Side-chain replacements in a minibinder against a lipocalin-like protein

The target is a lipocalin-like domain-containing protein from Bacteroidota.

Target sequence, possibly one domain of the protein: MKKITTYIILLFFVFSCNDDDINNDQFLGTWSLINYQCCKFSPEIFSPERINYTFFPNFSLDVQITGELGNESLVPIQENGIYSYSLELNKITIDGREYDYSFEEDLLILMDNPEADGPIIIFTKN

Starting minibinder sequence: SLKEILELLYEIQQEPPEDEEDEEKILEYQKMIRGLIYSAFSTKDKKEKQDIMKIYQDVQEEFVEFLEKVIEKNKERKAKRNQ

Folding the sequences together gives this model.
């Protein structure tokens, strides 16, 4: 009885293939924030050189902003630095904010309750 | 495509239309695209999603055509000033 239980536990460790790892391969690299739409405000439209998100395999995110964002800007991260992200099926959490995500060609689209005037954020791959 | 729309919108931001009706139409199209992006993403029924995707593609094409016309108006005005 004890020997059989021990082998079952060992087999779980050996045969416990991690289906746990949510694949972040599609996100890796540098993405430029080019369009931010929120609420009833006019969209913010940026050149590809202004706001760069770099997603790393270790689930860290580097945000680099060149130049000044206006005081009225609503983009979710306004300071350069290293942030964290996590993935679920069809959801990404960035710095504690959760978004639905989808990919369309070389665009990454993040959505947070857009049906209730929440933001849509669009990135293009560098 | 959505990428074409975003590229044309960036160009228009650099040189906005003179016609306020064109600005209103841009905002109306942006609202439609926003709703269609969310609808296409959130719909799980295969047939309904196909229907939404067709509408989305049709609206994208319509918006591209409209934005190209706005940009062409600007080019024609510049050409006349250079005469």
């Amino acid at each position: 009885m004890k020997k059989i239980t021990t082998y079952i536990i060992l087999l779980f460790f050996v045969f416990s293939c991690n289906d746990d790892d949510i694949n972040n391969d599609q996100f890796l690299g540098t993405w430029s924030l080019i369009n931010y739409q929120c609420c009833k405000f006019s969209p913010e439209i940026f050149s590809p050189e202004r706001i760069n998100y770099t997603f790393f395999p270790n689930f860290s995110l580097d945000v680099q902003i060149t130049g000044e964002l206006g005081n009225e800007s609503l983009v979710p991260i306004q300071e350069n630095g290293i942030y964290s992200y996590s993935l679920e099926l069809n959801k990404i959490t960035i710095d504690g904010r959760e978004y639905d995500y989808s990919f369309e060609e070389d665009l990454l689209i993040l959505m947070d309750n857009p049906e209730a005037d929440g933001p849509i954020i669009i990135f293009t791959k560098n | 495509s959505l990428k074409e729309i975003l590229e044309l919108l960036y160009e228009i931001q650099q040189e906005p239309p003179e016609d306020e009706e064109d600005e209103e139409k841009i905002l109306e199209y942006q609202k439609m695209i926003r709703g269609l992006i969310y609808s296409a993403f959130s719909t799980k029924d295969k047939k309904e999603k196909q229907d939404i995707m067709k509408i989305y593609q049709d609206v994208q094409e319509e918006f591209v055509e409209f934005l190209e016309k706005v940009i062409e108006k600007n080019k024609e005005r510049k050409a006349k000033r250079n005469q």

Nothing here is measured in a laboratory: all structures and binding effects are computed predictions.

We begin with Lys3→Trp in the binder's first helix, which is predicted to be very harmful. Lys3 lies against the target's Asp106 and forms a salt bridge with it, whereas with tryptophan the model cannot place the binder reliably. A bulky, mostly nonpolar ring is probably a poor partner for that carboxylate. We keep the starting design as the parent sequence, the best so far, on which the next round builds.

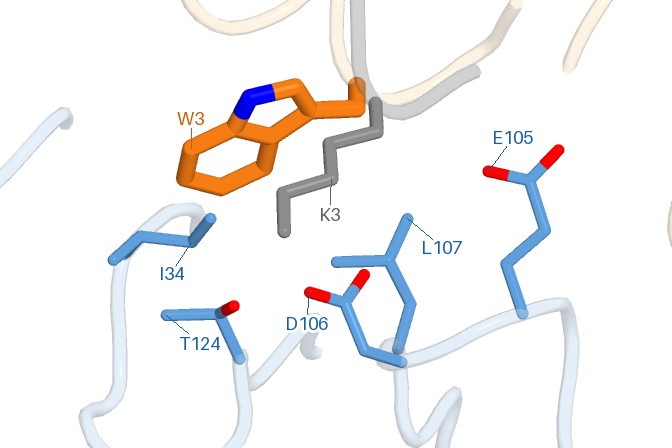
Lys3→Trp, with the old side chain gray, the new one orange, and target residues including Asp106, Leu107 and Thr124 blue. Dashes in these pictures mark polar contacts in a single prediction; only those that persist from model to model count as bonds in the text.

Round two combines Leu9→Ala in the first helix with Phe41→Leu in the second, and ranks far lower. Leu9 only grazes the target's Ile45, while Phe41 rests against its Asp100 and Met111. Both side chains shrink, and no dependable complex emerges. Lost packing is a plausible cause, though we cannot say at which position.

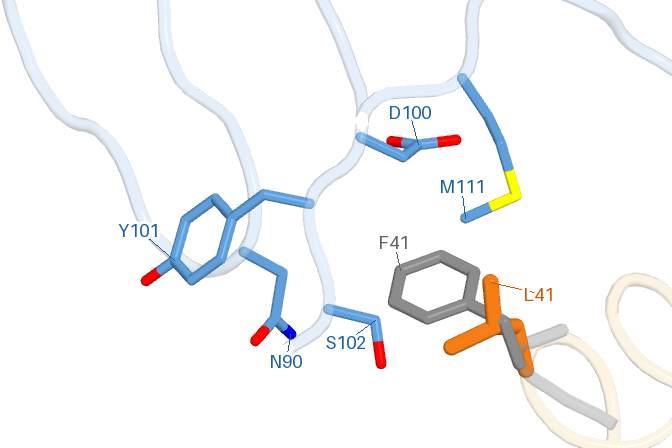
Phe41→Leu beside the target's Asp100, Tyr101 and Met111.

Next come Lys3→Gly and Arg34→Ile, and the predicted effect is strongly negative. Arg34, in the second helix, donates hydrogen bonds to the target's backbone at Pro114 and Gly118 and leans on Pro114 and Ile120. An isoleucine side chain cannot make those bonds, and glycine cannot bridge to the target's Asp106. Either loss might explain why the binder's placement becomes uncertain.

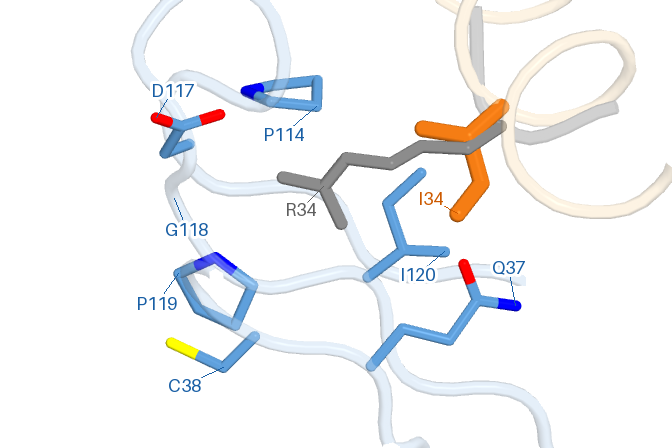
Arg34→Ile, overlaid on the parent's pose, near the target's Pro114, Gly118 and Ile120.

In round four, Glu15→Asn and Tyr56→Lys are predicted to strengthen binding. Binder position 15 sits in a loop, with no steady target contact before or after. In the third helix, Tyr56 touches and hydrogen-bonds to the target's Glu104, and lysine turns this into a salt bridge. Charge pairing is an attractive explanation, but this round does not separate the replacements. Both enter the parent sequence.

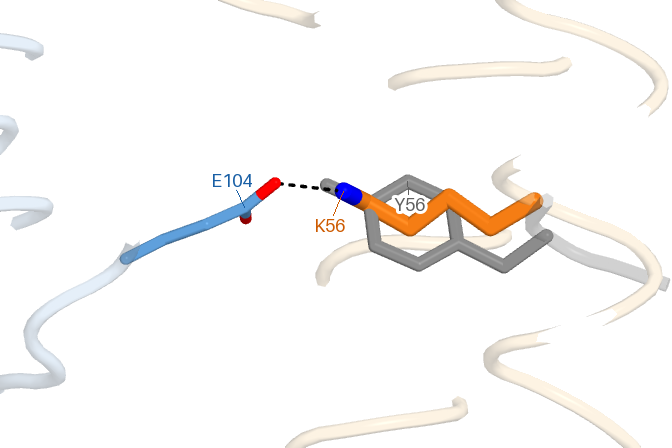
Tyr56→Lys with the target's Glu104.

Ile5→Ala, in the first helix, ranks higher and is carried forward too. Neither side chain makes lasting contact with the target, and the binder's Arg34 loses a hydrogen bond to the backbone of target Gln37. The contacts do not explain this gain.

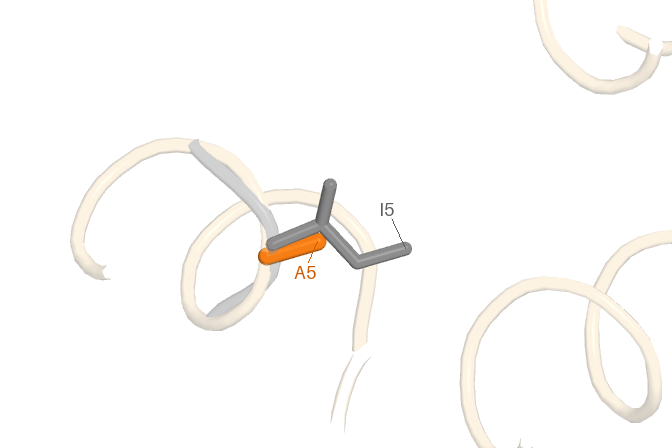
Ile5→Ala, with no target residue close enough to draw.

With Phe41→Ile and Gln60→Met, the binder is much less likely to bind, by the model. Gln60, in the third helix, only brushes the target's Glu104, whereas Phe41 covers its Asp100 and Met111. We might suspect the missing ring, but with paired changes and no trustworthy structure, that remains a guess.

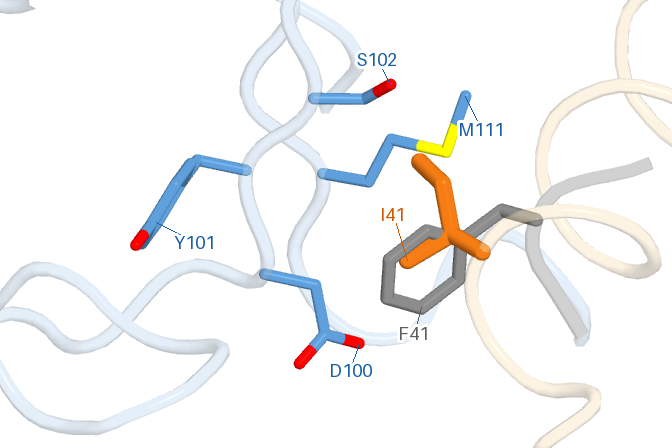
Phe41→Ile near the target's Asp100 and Met111.

Round seven, Lys80→Ala, is predicted to be harmless, ranking about level with the parent sequence. Neither residue engages the target from this spot late in the third helix. The binder's Arg34 regains its bond to the backbone of target Gln37, with no evident benefit. We keep Lys80.

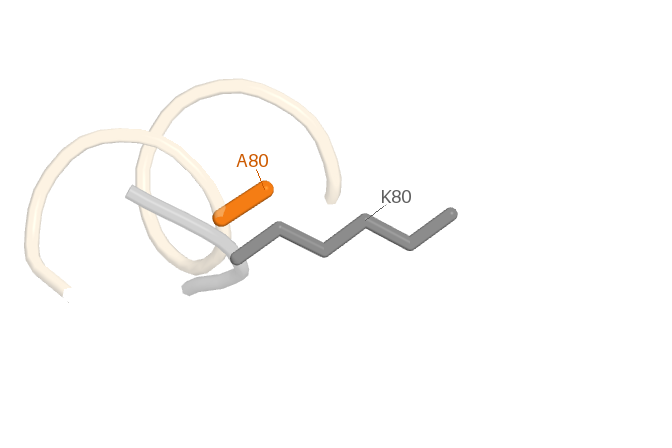
Lys80→Ala, with no target residue within drawing range.

Arg34→His together with Lys56→Leu is predicted to weaken binding greatly, and no clear binding arrangement survives. Histidine is shorter than the arginine that reaches the target's Pro114 and Gly118, and leucine has no charge to offer its Glu104. Either could be responsible.

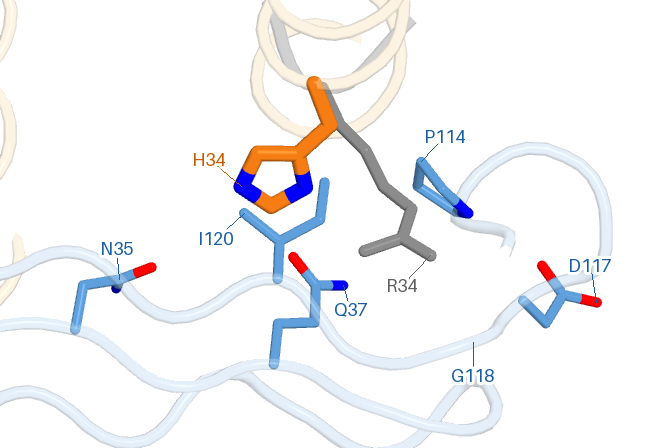
Arg34→His among the target's Asn35, Gln37, Pro114 and Gly118.

Round nine makes Lys56→Gln alone, and it ranks far lower. Glutamine is polar but neutral, so it cannot form the salt bridge to the target's Glu104, and the model no longer settles on a complex. This suggests that the positive charge matters in this parent sequence.

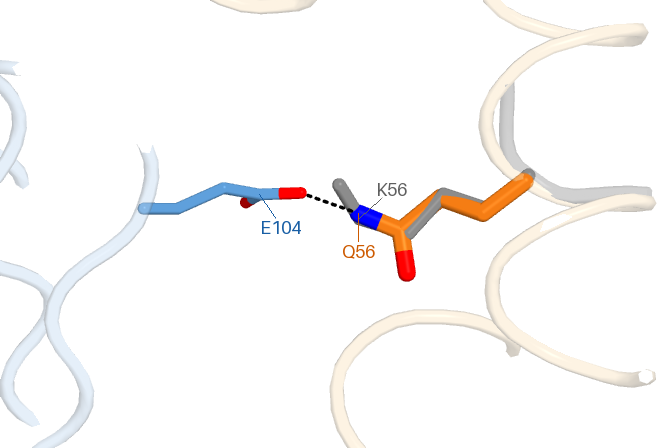
Lys56→Gln with the target's Glu104.

Now we take Arg34→His by itself, and the predicted effect is negative. Histidine gives up the backbone bonds to the target's Pro114 and Gly118, instead bonding to its Asn35 and touching Gln37, Pro43 and Ile120. The binder's Leu9 also settles onto target Ile45. These contacts apparently do not make up for letting go of the Pro114–Gly118 loop. The drop is smaller than in round eight, implying that Lys56→Leu adds harm there.

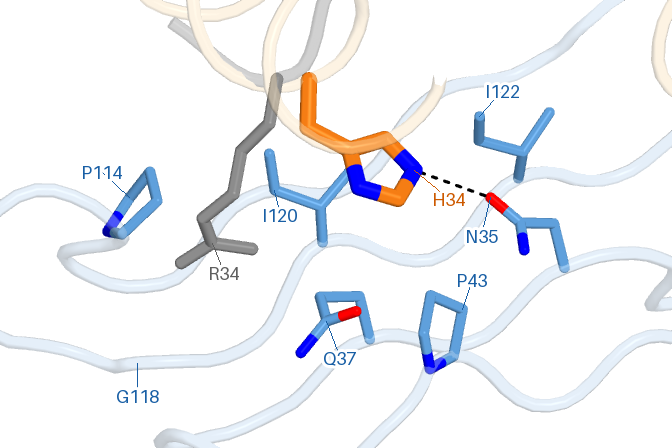
Arg34→His with the target's Asn35, Gln37, Pro43 and Ile120.

Phe41→Lys is predicted to be very harmful. Lysine still lies along the target's Asp100 and Met111 and even adds a hydrogen bond to the backbone of Tyr101, while the binder's Lys3 loses one to target Thr124. A flexible, charged chain seems a poor substitute for a broad aromatic face, even with an acidic residue next door.

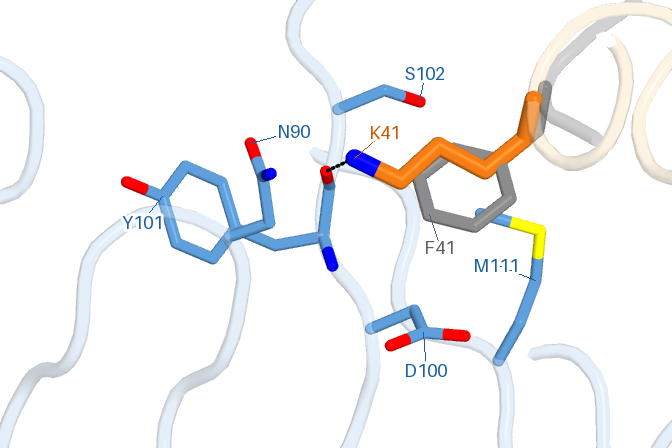
Phe41→Lys beside the target's Asp100, Tyr101 and Met111.

Round twelve pairs Leu6→Phe with Lys56→Arg and ranks far lower. In the first helix, phenylalanine meets the target's Ile34, Asn35 and Ile122 just as leucine does, and arginine keeps the bridge to Glu104. The binder's Leu9 gains contact with target Ile45, but its Lys3 stops nestling against target Asp106 and Leu107. Perhaps the larger ring nudges the helix, although arginine could also contribute.

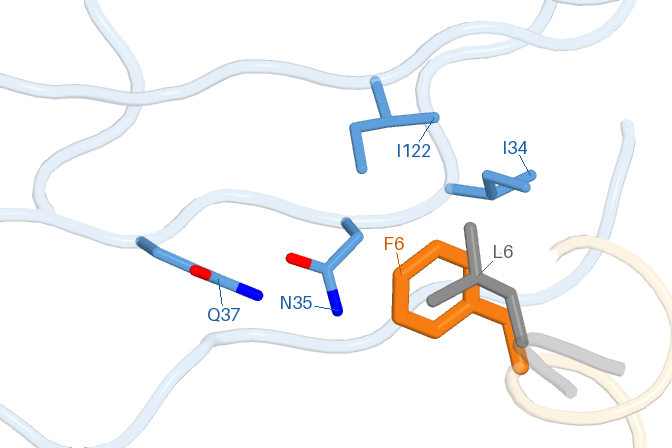
Leu6→Phe with the target's Ile34, Asn35 and Ile122.

Tyr10→Met, also in the first helix, is predicted to weaken binding. Tyrosine spreads across the target's Ile45, Phe46 and Ser47, while methionine touches Ile34, Ile45 and Pro48. Contacts shift along the second helix too: Arg34 swaps its bond to target Pro114 for a salt bridge to Asp117, Ile37 meets target Ile120, and Tyr38 releases target Glu115. The flat ring at position 10 probably fits its patch better, though the wider changes cloud that reading.

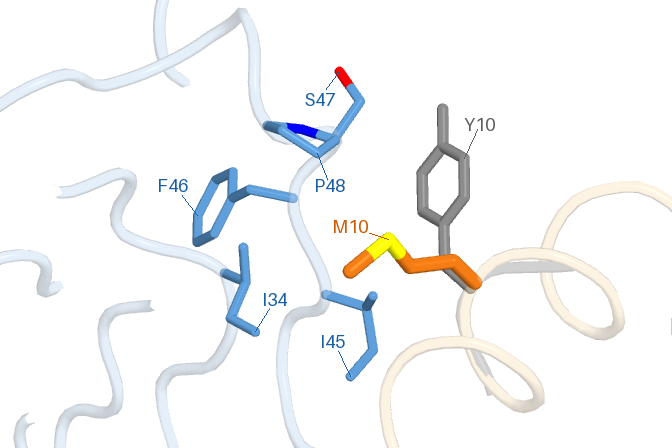
Tyr10→Met near the target's Ile45, Phe46, Ser47 and Pro48.

Round fourteen, Arg34→Lys, is predicted to be helpful and gives us a new parent sequence. Lysine hydrogen-bonds to the target's backbone at Asp117 and Gly118, forms a salt bridge with Asp117, and touches Gln37 and Ile120. The binder's Leu9, Leu27 and Ile37 gain contacts with target Ile45, Pro43 and Ile120 respectively, while Tyr38 loses target Glu115. Unlike histidine, lysine still holds the loop, and its tip, smaller than arginine's, may let the helices sit closer to the target.

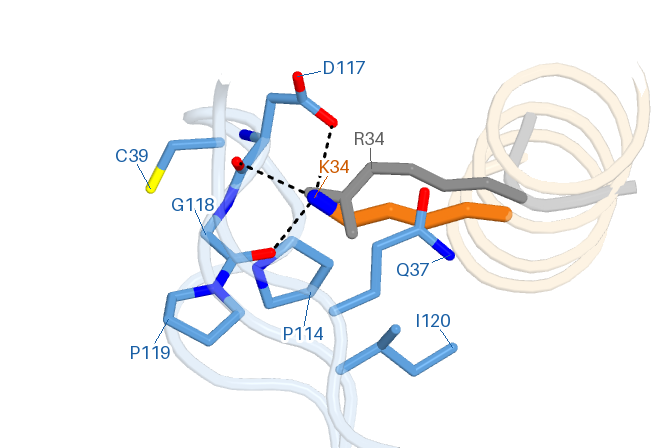
Arg34→Lys among the target's Gln37, Asp117, Gly118 and Ile120.

For Leu6→Met with Leu9→Met, the predicted effect is strongly negative. Met6 keeps the target's Ile34 and Asn35 but loses Ile122, Met9 still touches target Ile45, and the binder's Leu27 comes off target Pro43. Flexible methionines may fill these hydrophobic spaces less snugly than branched leucines.

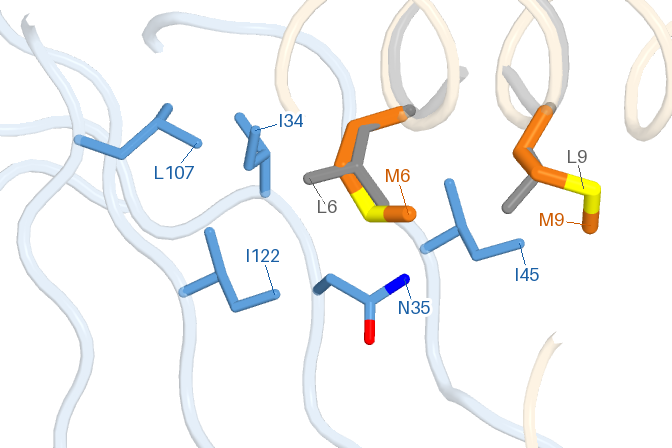
Leu6→Met and Leu9→Met with the target's Ile34, Asn35, Ile45 and Ile122.

Leu9→Met with Leu27→Val ranks lower. Met9 again keeps the target's Ile45, but the shorter valine in the second helix no longer reaches target Pro43, and the binder's Phe41 loses touch with target Pro114. Reduced packing is a reasonable inference. Since this round and the previous one share Met9, the larger drop there points toward position 6 as sensitive.

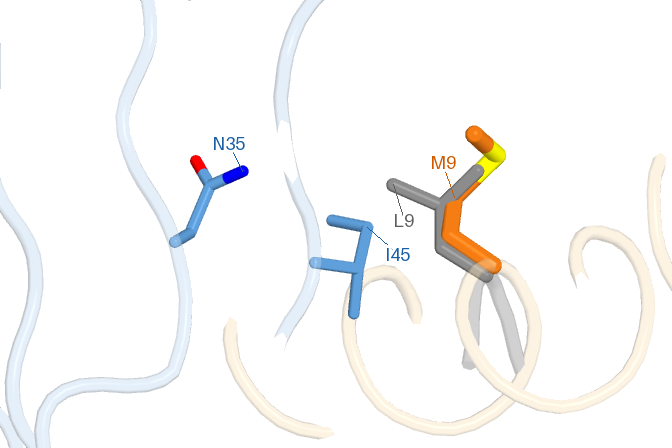
Leu9→Met beside the target's Asn35 and Ile45.

Gly35→Ile, in the second helix, makes the design less likely to bind, by the model. Neither residue holds a contact with the target. However, neighboring Lys34 loses its salt bridge and backbone bond to target Asp117 and touches Pro114 instead. The binder's Leu27 also leaves target Pro43, while Tyr38 regains contact with target Glu115. The added bulk appears to act indirectly.

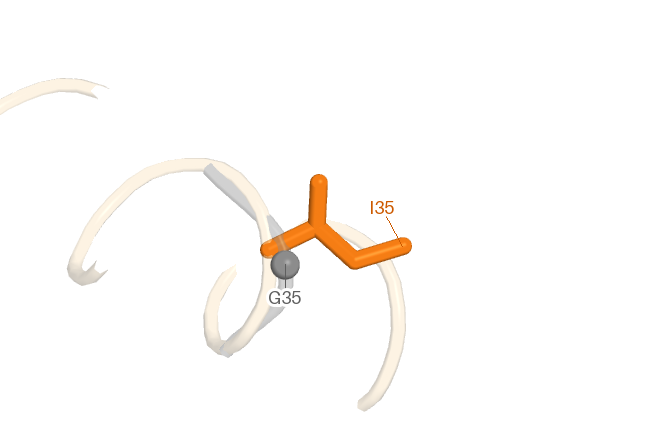
Gly35→Ile, with no target residue near enough to show.

Round eighteen, Leu2→Glu with Tyr10→Phe, is predicted to weaken binding severely. In the parent sequence, Leu2 rests on the target's Leu107, and Tyr10 on its Ile45, Phe46 and Ser47. Glutamate brings a negative charge to a hydrophobic spot near target Glu104, while phenylalanine removes a hydroxyl. The charge looks more suspicious, but the complex is too uncertain to tell, and neither change is tested alone.

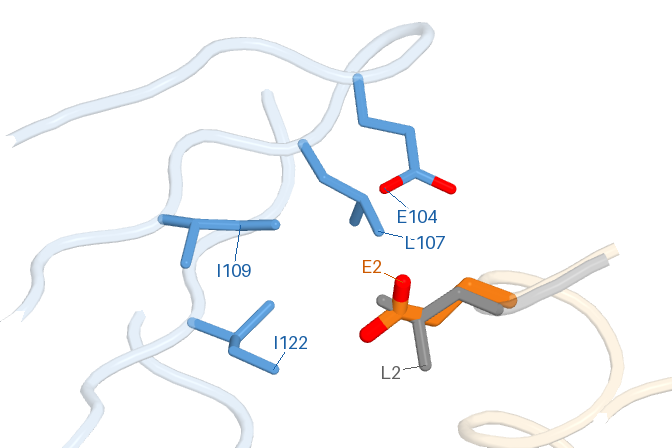
Leu2→Glu, overlaid on the parent's pose, near the target's Glu104, Leu107 and Ile109.

Lys3→His with Leu6→Ile ranks higher, and both replacements are kept. Histidine trades the salt bridge to the target's Asp106 for a hydrogen bond and lies against its Leu107 and Thr124. Isoleucine preserves the contacts with target Ile34, Asn35 and Ile122. We cannot divide the credit, but a salt bridge at position 3 seems dispensable when a polar contact remains.

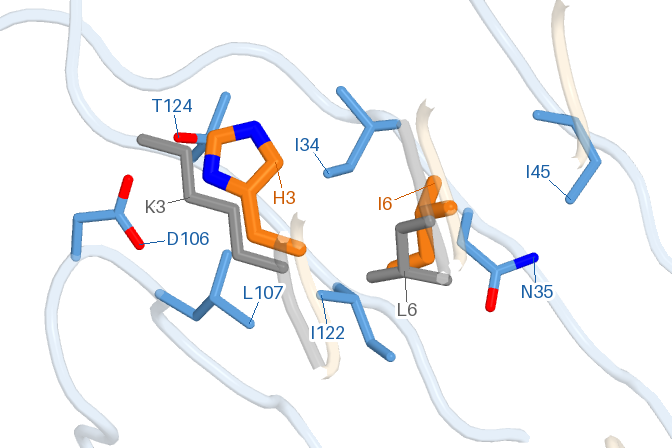
Lys3→His and Leu6→Ile with the target's Ile34, Asn35, Asp106, Leu107, Ile122 and Thr124.

That gives the best design overall, carrying Lys3→His, Ile5→Ala, Leu6→Ile, Glu15→Asn, Arg34→Lys and Tyr56→Lys. It ranks far higher than the start, and its interface is predicted with confidence.

Final sequence: SLHEAIELLYEIQQNPPEDEEDEEKILEYQKMIKGLIYSAFSTKDKKEKQDIMKIKQDVQEEFVEFLEKVIEKNKERKAKRNQ

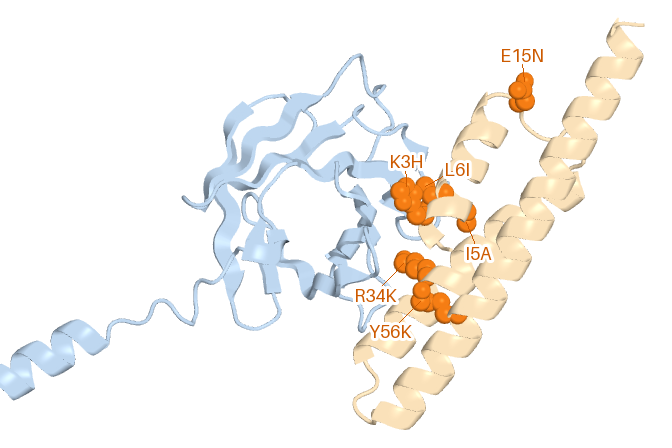
The whole final complex, with the target pale blue, the binder pale orange, and side chains that differ from the start as orange spheres.

So what does this target want? The predictions favor lysine at binder position 56, facing the target's Glu104, and at position 34, holding its loop at Asp117 and Gly118. At position 3 they favor a polar partner for target Asp106, such as histidine. Aromatic rings are preferred at Tyr10, over the target's Ile45 to Ser47, and at Phe41, over its Asp100, Met111 and Pro114. Branched hydrophobic side chains appear to suit position 6, against target Ile34 and Ile122, and positions 2, 9 and 27, although that evidence comes from paired replacements. The binder's Tyr38 also lies across the target's loop and bonds to its backbone, but like Gln13, Gln30 and Ile37 at the interface, it is never varied.

The predictions argue against neutralizing position 56, putting histidine at 34, removing the rings at 10 or 41, and adding bulk such as tryptophan at 3 or isoleucine at 35. They also show that a new hydrogen bond is no guarantee of a higher rank, so each replacement is best judged together with what it gives up.